Interviewer: The target is the T9SS type B sorting domain-containing protein from Aureivirga marina.

Target sequence: GGGCENPVLAFGVIDFPKYFTPNNDGIHDVWKIQGLESGDYESIEIYIFDRYGKVITKLDPQTGWNGLSLRGNPLPSTDYWFTLDIVKKVGRLDDGSAVNRRFTRKGHFSLIRR

Starting minibinder: EESFEEYLLRLEDSPKYKEFQRKMEEAGGPEPFFEAFEEEVSVEDFIEALKNGKLLEFQLKIFAKLLQ

Structure prediction before any mutation:
């Protein structure tokens, strides 16, 4: 009995790095939410903003954030915030319409220039 | 039409947004804003304001509440 569905497999494990070091040494040069590439998502929206609440950019989940402003200038070593808003199809009704689940998070991380 | 990036750049240059940032710095920095953001701001409300071009109004509302 009972459907032993594993809901973790529907979303996978999503990890939010606490810091990155955009110094072009090949190590932690971008800030990127981990685990999004494995999902069947209807949408993924990620925004980065600074300590004043200014939205810096809409983040491409595939490439991450390199610590630059939209104008290409290096931003300072300090804390930054993000929001994550994802929608995943988790099923289908008898009429073929999708059943979706929305998952949202907010958090922060540190940009550290060595 | 205006892209999201163009919107963000226009917002950054607006006099009201520049005054908002100046007031934050005069109040001792951004910590009061982030306390409200952590405690009182839903992600859904923040994203909705951002997508509807109402981000400045949303931020001013939060900041005014912090100054009470």
């Amino acid at each position: 009995g009972g459907g032993c569905e594993n809901p973790v497999l529907a979303f996978g494990v999503i990890d939010f790095p606490k810091y990155f070091t955009p110094n072009n040494d090949g190590i932690h040069d971008v800030w990127k939410i981990q685990g999004l590439e494995s999902g069947d998502y209807e949408s993924i929206e990620i925004y980065i903003f600074d300590r004043y609440g200014k939205v810096i950019t809409k983040l491409d989940p595939q490439t991450g954030w390199n610590g630059l402003s939209l104008r290409g200038n290096p931003l300072p070593s300090t804390d930054y915030w993000f929001t994550l808003d994802i929608v995943k199809k988790v099923g289908r009704l008898d009429d073929g319409s999708a059943v979706n689940r929305r998952f949202t998070r907010k958090g922060h991380f540190s940009l550290i220039r060595r | 039409e205006e892209s999201f990036e163009e919107y963000l750049l226009r917002l950054e240059d607006s006099p009201k947004y520049k005054e908002f940032q100046r007031k934050m710095e005069e109040a001792g920095g951004p910590e009061p804003f982030f306390e409200a953001f952590e405690e009182e701001v839903s992600v859904e409300d923040f994203i909705e304001a951002l997508k509807n071009g109402k981000l400045l109004e949303f931020q001013l509302k939060i900041f005014a509440k912090l100054l009470q």

Designer: All structures and outcomes here come from computational prediction, not from an assay.

Interviewer: In the first trial, what do E5H and V43G do to the predicted strength of the complex?

Designer: They weaken it. Binder E5 lies against target L70, and V43 against the target's strand residues T83, T104 and K106. Glycine removes that side chain and may loosen helix 4, but the variant cannot be placed reliably, and either mutation could be responsible.

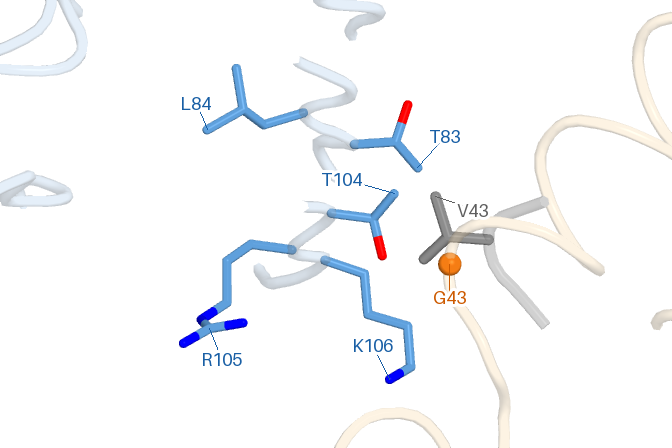
V43G near target T83, T104 and K106, with the old side chain gray, the new one orange and the target's residues blue. These views use one predicted model apiece and draw its polar contacts as dashes; only those that persist from model to model count as bonds in the text.

Interviewer: Is the E25M, Q59L variant predicted to be the better binder?

Designer: No, it is predicted to be comparable. Methionine rests on target Y52 as the glutamate does. Leucine trades a hydrogen bond to the backbone of target G53 for simple contact, while binder E31 gains a salt bridge to target R51. The baseline stays.

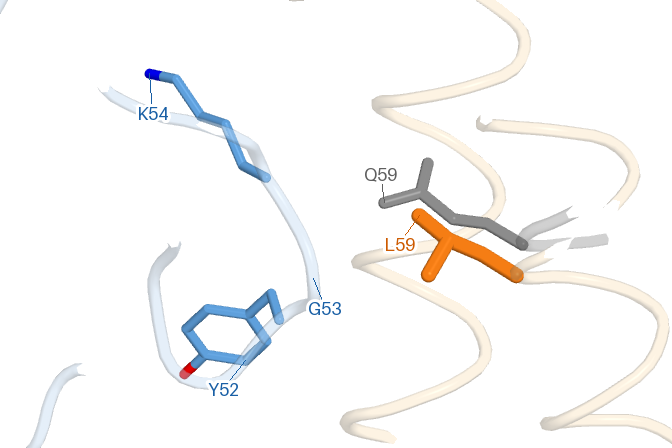
Q59L beside target Y52, G53 and K54.

Interviewer: Predict the consequence of L11M and P30N for target engagement.

Designer: Probably no change, so neither is kept. Position 11 has no lasting target contact either way. Binder P30 sits against target R51 and Y52, whereas asparagine only grazes R51, a loss that seems tolerable.

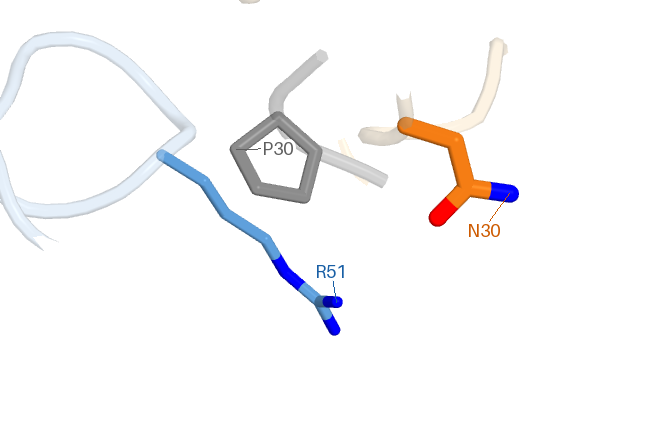
P30N near target R51, with the old binder overlaid on the new pose.

Interviewer: What's the predicted binding outcome of Y17F and F46K?

Designer: A reduction, with no dependable bound structure. Binder Y17 leans on target K54, and F46 on target F49 and T83. A charge in that largely nonpolar spot is plausibly costlier than losing the tyrosine hydroxyl, though the trial doesn't separate them.

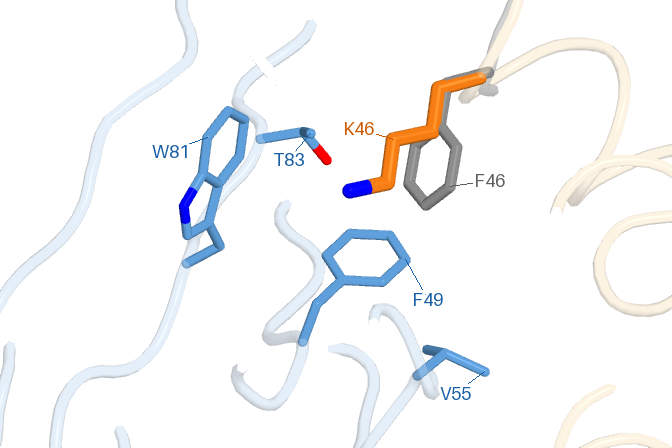
F46K among target F49, V55, W81 and T83.

Interviewer: Should Q21D go into the affinity-maturation round?

Designer: Yes, it is predicted to boost binding. The glutamine in helix 2 only brushes target Y52 and K54, while aspartate forms a salt bridge with K54. That charge pairing likely outweighs a few contacts lost elsewhere. Q21D enters the baseline.

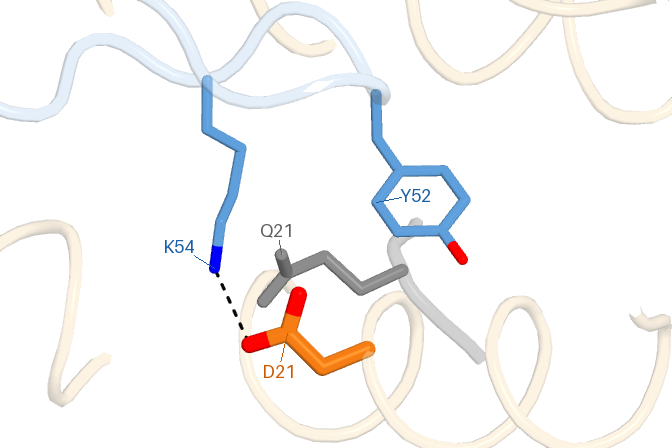
Q21D beside target Y52 and K54.

Interviewer: What does V43Y do to the modelled strength of the complex?

Designer: It weakens it, and the binder's placement becomes uncertain. Valine fits against target T83 and T104, and I infer that a tyrosine ring is too bulky there. We keep valine.

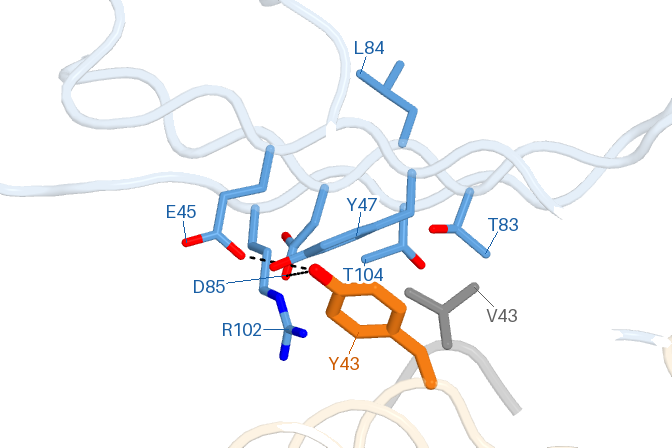
V43Y with surrounding target residues including T83, D85 and T104.

Interviewer: Is the P30A, Q59R variant predicted to bind better?

Designer: Yes, and both join the baseline. Alanine keeps the proline's contact with target R51. Binder Q59 hydrogen-bonds to the backbone of target G53 and K54; arginine lies along those residues and bonds to the backbone of Y52. Its reach may suit this loop, but the credit belongs to the pair, which gains even though binder D21 loses its salt bridge.

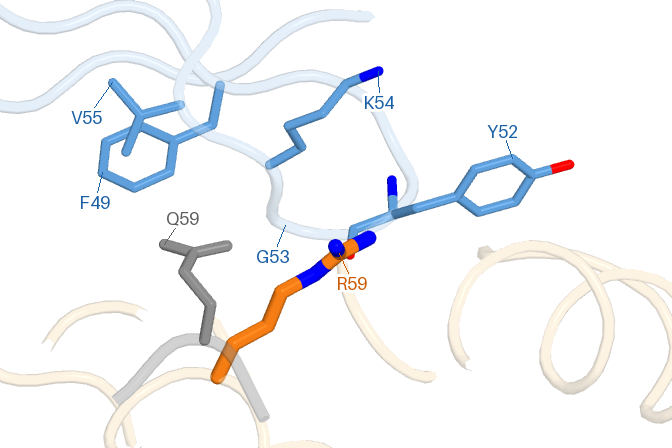
Q59R near target F49 and the loop from Y52 to V55.

Interviewer: How would F4I and K16E affect target engagement?

Designer: Probably stronger engagement, so both carry forward. Binder F4 touches target Y47 and K58, and isoleucine retains only Y47. Position 16 stays off the interface. Elsewhere, binder L8 reaches target T57 and the D21 bridge returns. Helix 1 may settle better, or the added negative charge may suit this basic surface.

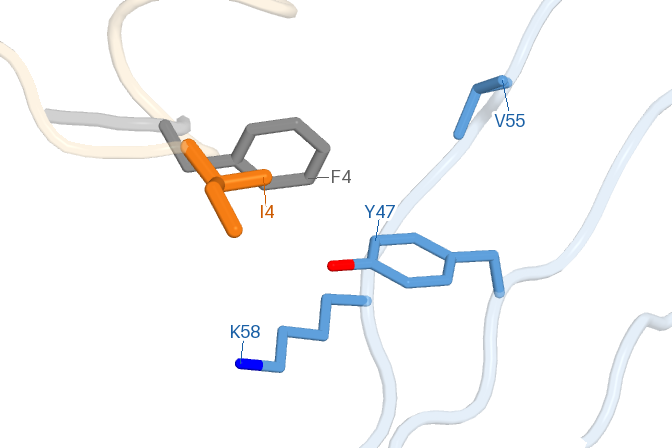
F4I near target Y47, V55 and K58.

Interviewer: What binding outcome is expected from F34I and F46D?

Designer: A large reduction, leaving no trustworthy pose. In the baseline, F34 contacts target W81 and H108, while F46 nestles among target Y47, F49 and V55. Burying a carboxylate in that hydrophobic patch is the likelier problem, though F34I may contribute.

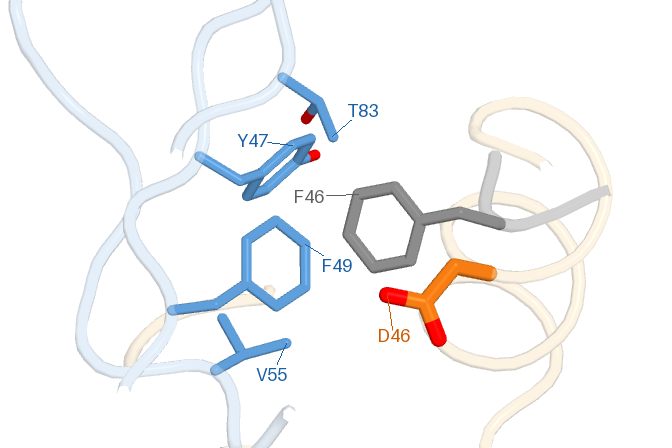
F46D among target Y47, F49, V55 and T83.

Interviewer: Should I4Y and F37N go forward?

Designer: No, they are predicted to undermine binding severely, and the complex cannot be modelled with confidence. Binder I4 touches target Y47. F37 lies against target F49, W81 and K106, and its backbone hydrogen-bonds to K106. Small, polar asparagine probably cannot replace that ring, although its effect isn't isolated.

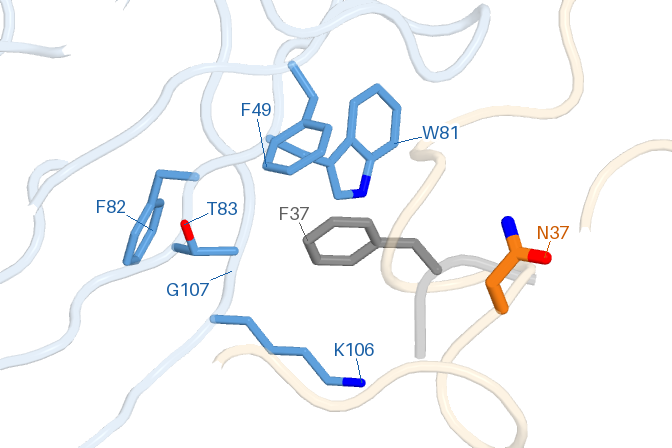
F37N near target F49, W81 and K106, with the variant overlaid on the earlier design's pose.

Interviewer: What do E25R and V43D do to the predicted strength of the complex?

Designer: They weaken it greatly. Arginine preserves contact with target Y52. Aspartate hydrogen-bonds to target T104 but lacks valine's contact with T83, and binder D21 loses its bridge. The new bond may not repay the cost of shielding a charge from water, and arginine may be unwelcome near the target's basic loop.

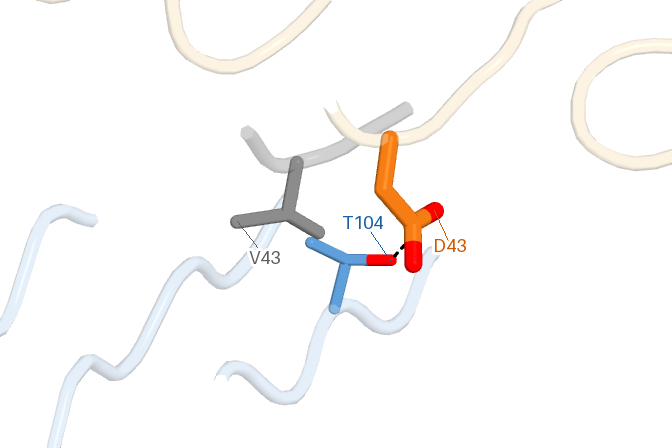
V43D beside target T104, with the old binder overlaid on the new pose.

Interviewer: Is the F46W, R59K variant predicted to be the better binder?

Designer: No, it is predicted to be far worse. Tryptophan keeps target F49 and V55 and reaches G53, but loses Y47. Lysine bonds to the backbone of target G53 instead of Y52 and no longer lies against K54. Binder D21's bridge also goes. Both swaps preserve general chemistry, which suggests shape matters at one or both sites.

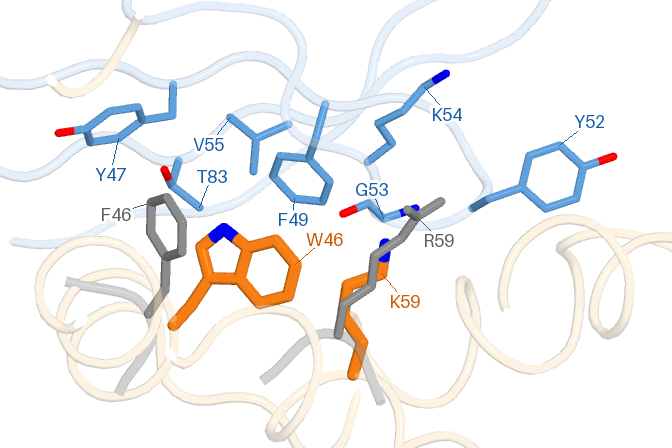
F46W and R59K with target residues including Y47, F49, Y52, G53 and K54.

Interviewer: Predict what F34K and E39K mean for target engagement.

Designer: Probably stronger engagement, and both enter the baseline. K34 keeps the phenylalanine's contact with target W81 but gives up H108. Position 39 only skims target K106 before and after. A lysine chain can rest on a ring with its charge in water, but these contacts don't explain the gain.

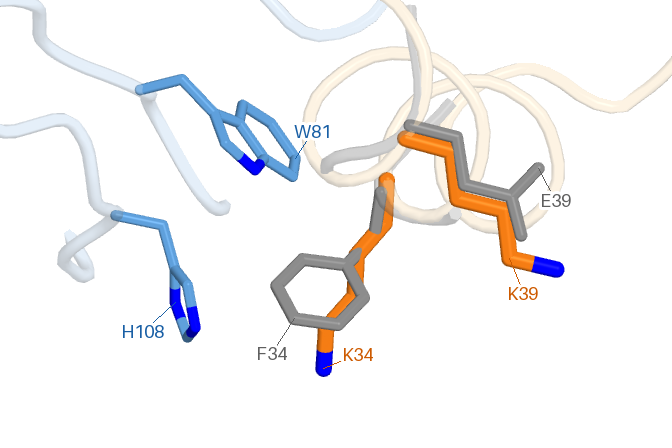
F34K and E39K, shown with target W81 and H108.

Interviewer: What's the predicted binding outcome of A30I and L50F?

Designer: A reduction, so neither is kept. Alanine touches target R51, and isoleucine adds D79 and W81. Binder position 50 meets target Y47 with either side chain. The contacts show no clear cause, though extra bulk may strain the fit.

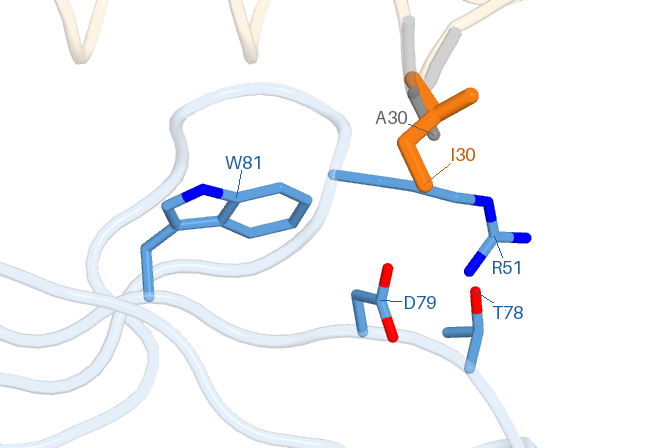
A30I near target R51, T78, D79 and W81.

Interviewer: Should D21F and F33R go into affinity maturation?

Designer: No, they are predicted to harm binding badly. F21 spreads over target Y52, G53 and K54 but cannot form the salt bridge. Binder F33 sits against target R51, G53 and W81, whereas arginine hardly reaches W81. Losing both a charge pair and a well-seated ring probably explains it.

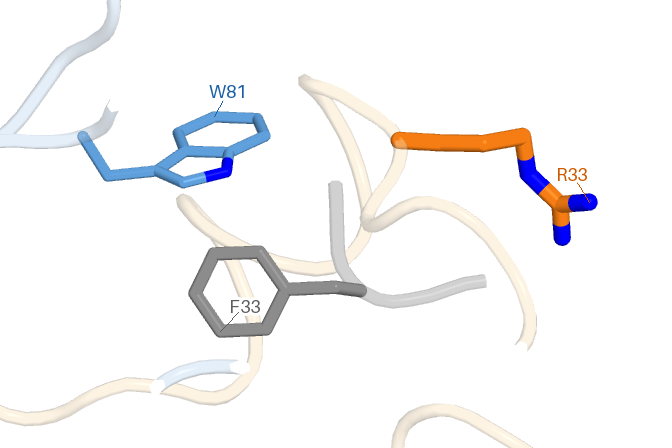
F33R near target W81, with the old binder overlaid on the new pose.

Interviewer: What does A27I do to the modelled strength of the complex?

Designer: Nothing notable. Neither side chain at this helix 2 position makes lasting contact with the target, and binder F63 losing touch with target G53 seems to matter little. Alanine stays.

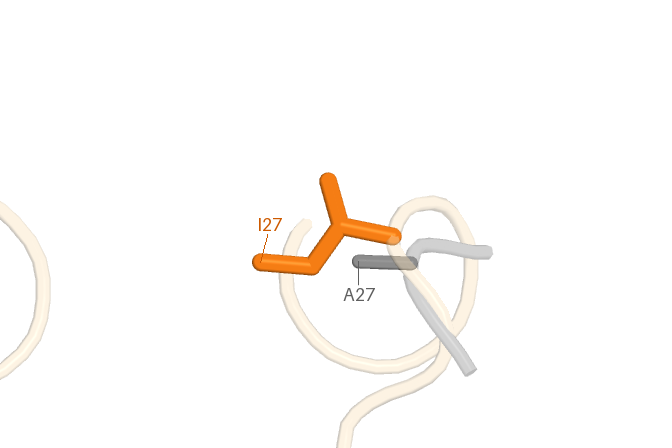
A27I, with no target residue close enough to draw.

Interviewer: Is the V43I variant predicted to bind better?

Designer: No, it is predicted to be worse. Isoleucine keeps target T83 and T104 and adds R105 and K106. However, binder E44 loses its contact with target R102 and its hydrogen bond to T104, and binder I47 leaves target Y47. Even one extra carbon appears to unsettle helix 4.

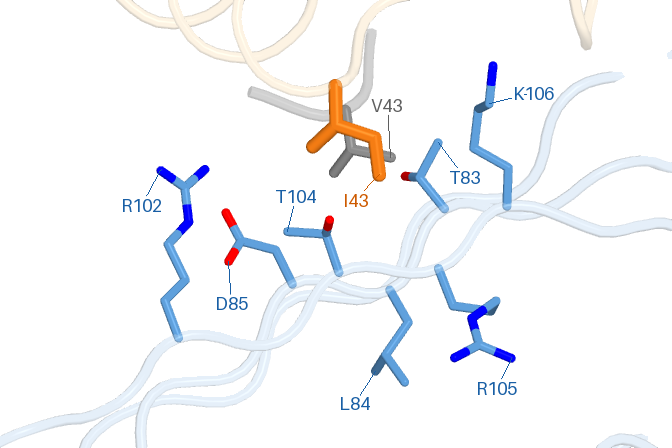
V43I among target residues including T83, R102, T104, R105 and K106.

Interviewer: Which design comes out best overall?

Designer: The baseline carrying F4I, K16E, Q21D, P30A, F34K, E39K and Q59R. It is predicted to bind far better than the start, with a confidently modelled interface.

Final sequence: EESIEEYLLRLEDSPEYKEFDRKMEEAGGAEPFKEAFEKEVSVEDFIEALKNGKLLEFRLKIFAKLLQ

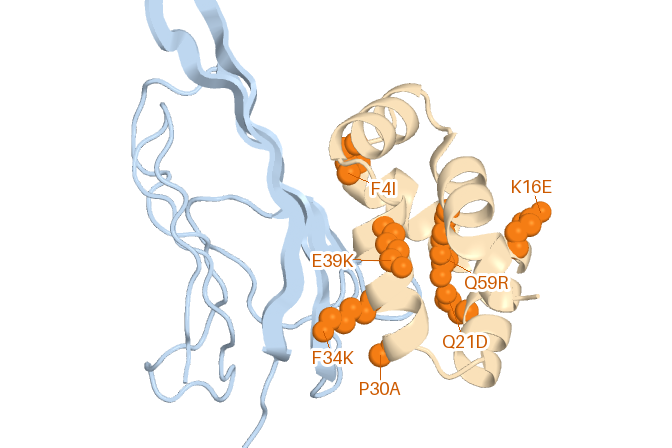
The whole final complex, with the target pale blue, the binder pale orange and side chains that differ from the start as orange spheres.

Interviewer: What does this target want from a binder?

Designer: The predictions favor phenylalanines at binder positions 33, 37 and 46, covering the patch around target Y47, F49, V55 and W81, though each was changed only alongside another mutation. At 43 they favor valine against target T83 and T104, beside binder E44's hydrogen bond to T104.

Around that core, they favor acidic side chains facing target K54 and R71: binder D21 has direct support, while E12 and D13 form salt bridges but are untested. The best design also has arginine at 59 bonding to the target's loop backbone, and a small residue at 30. Position 34 needs no aromatic ring.

They argue against polar or charged replacements in the core, and against extra bulk at 43 or 46, even when it brings new contacts.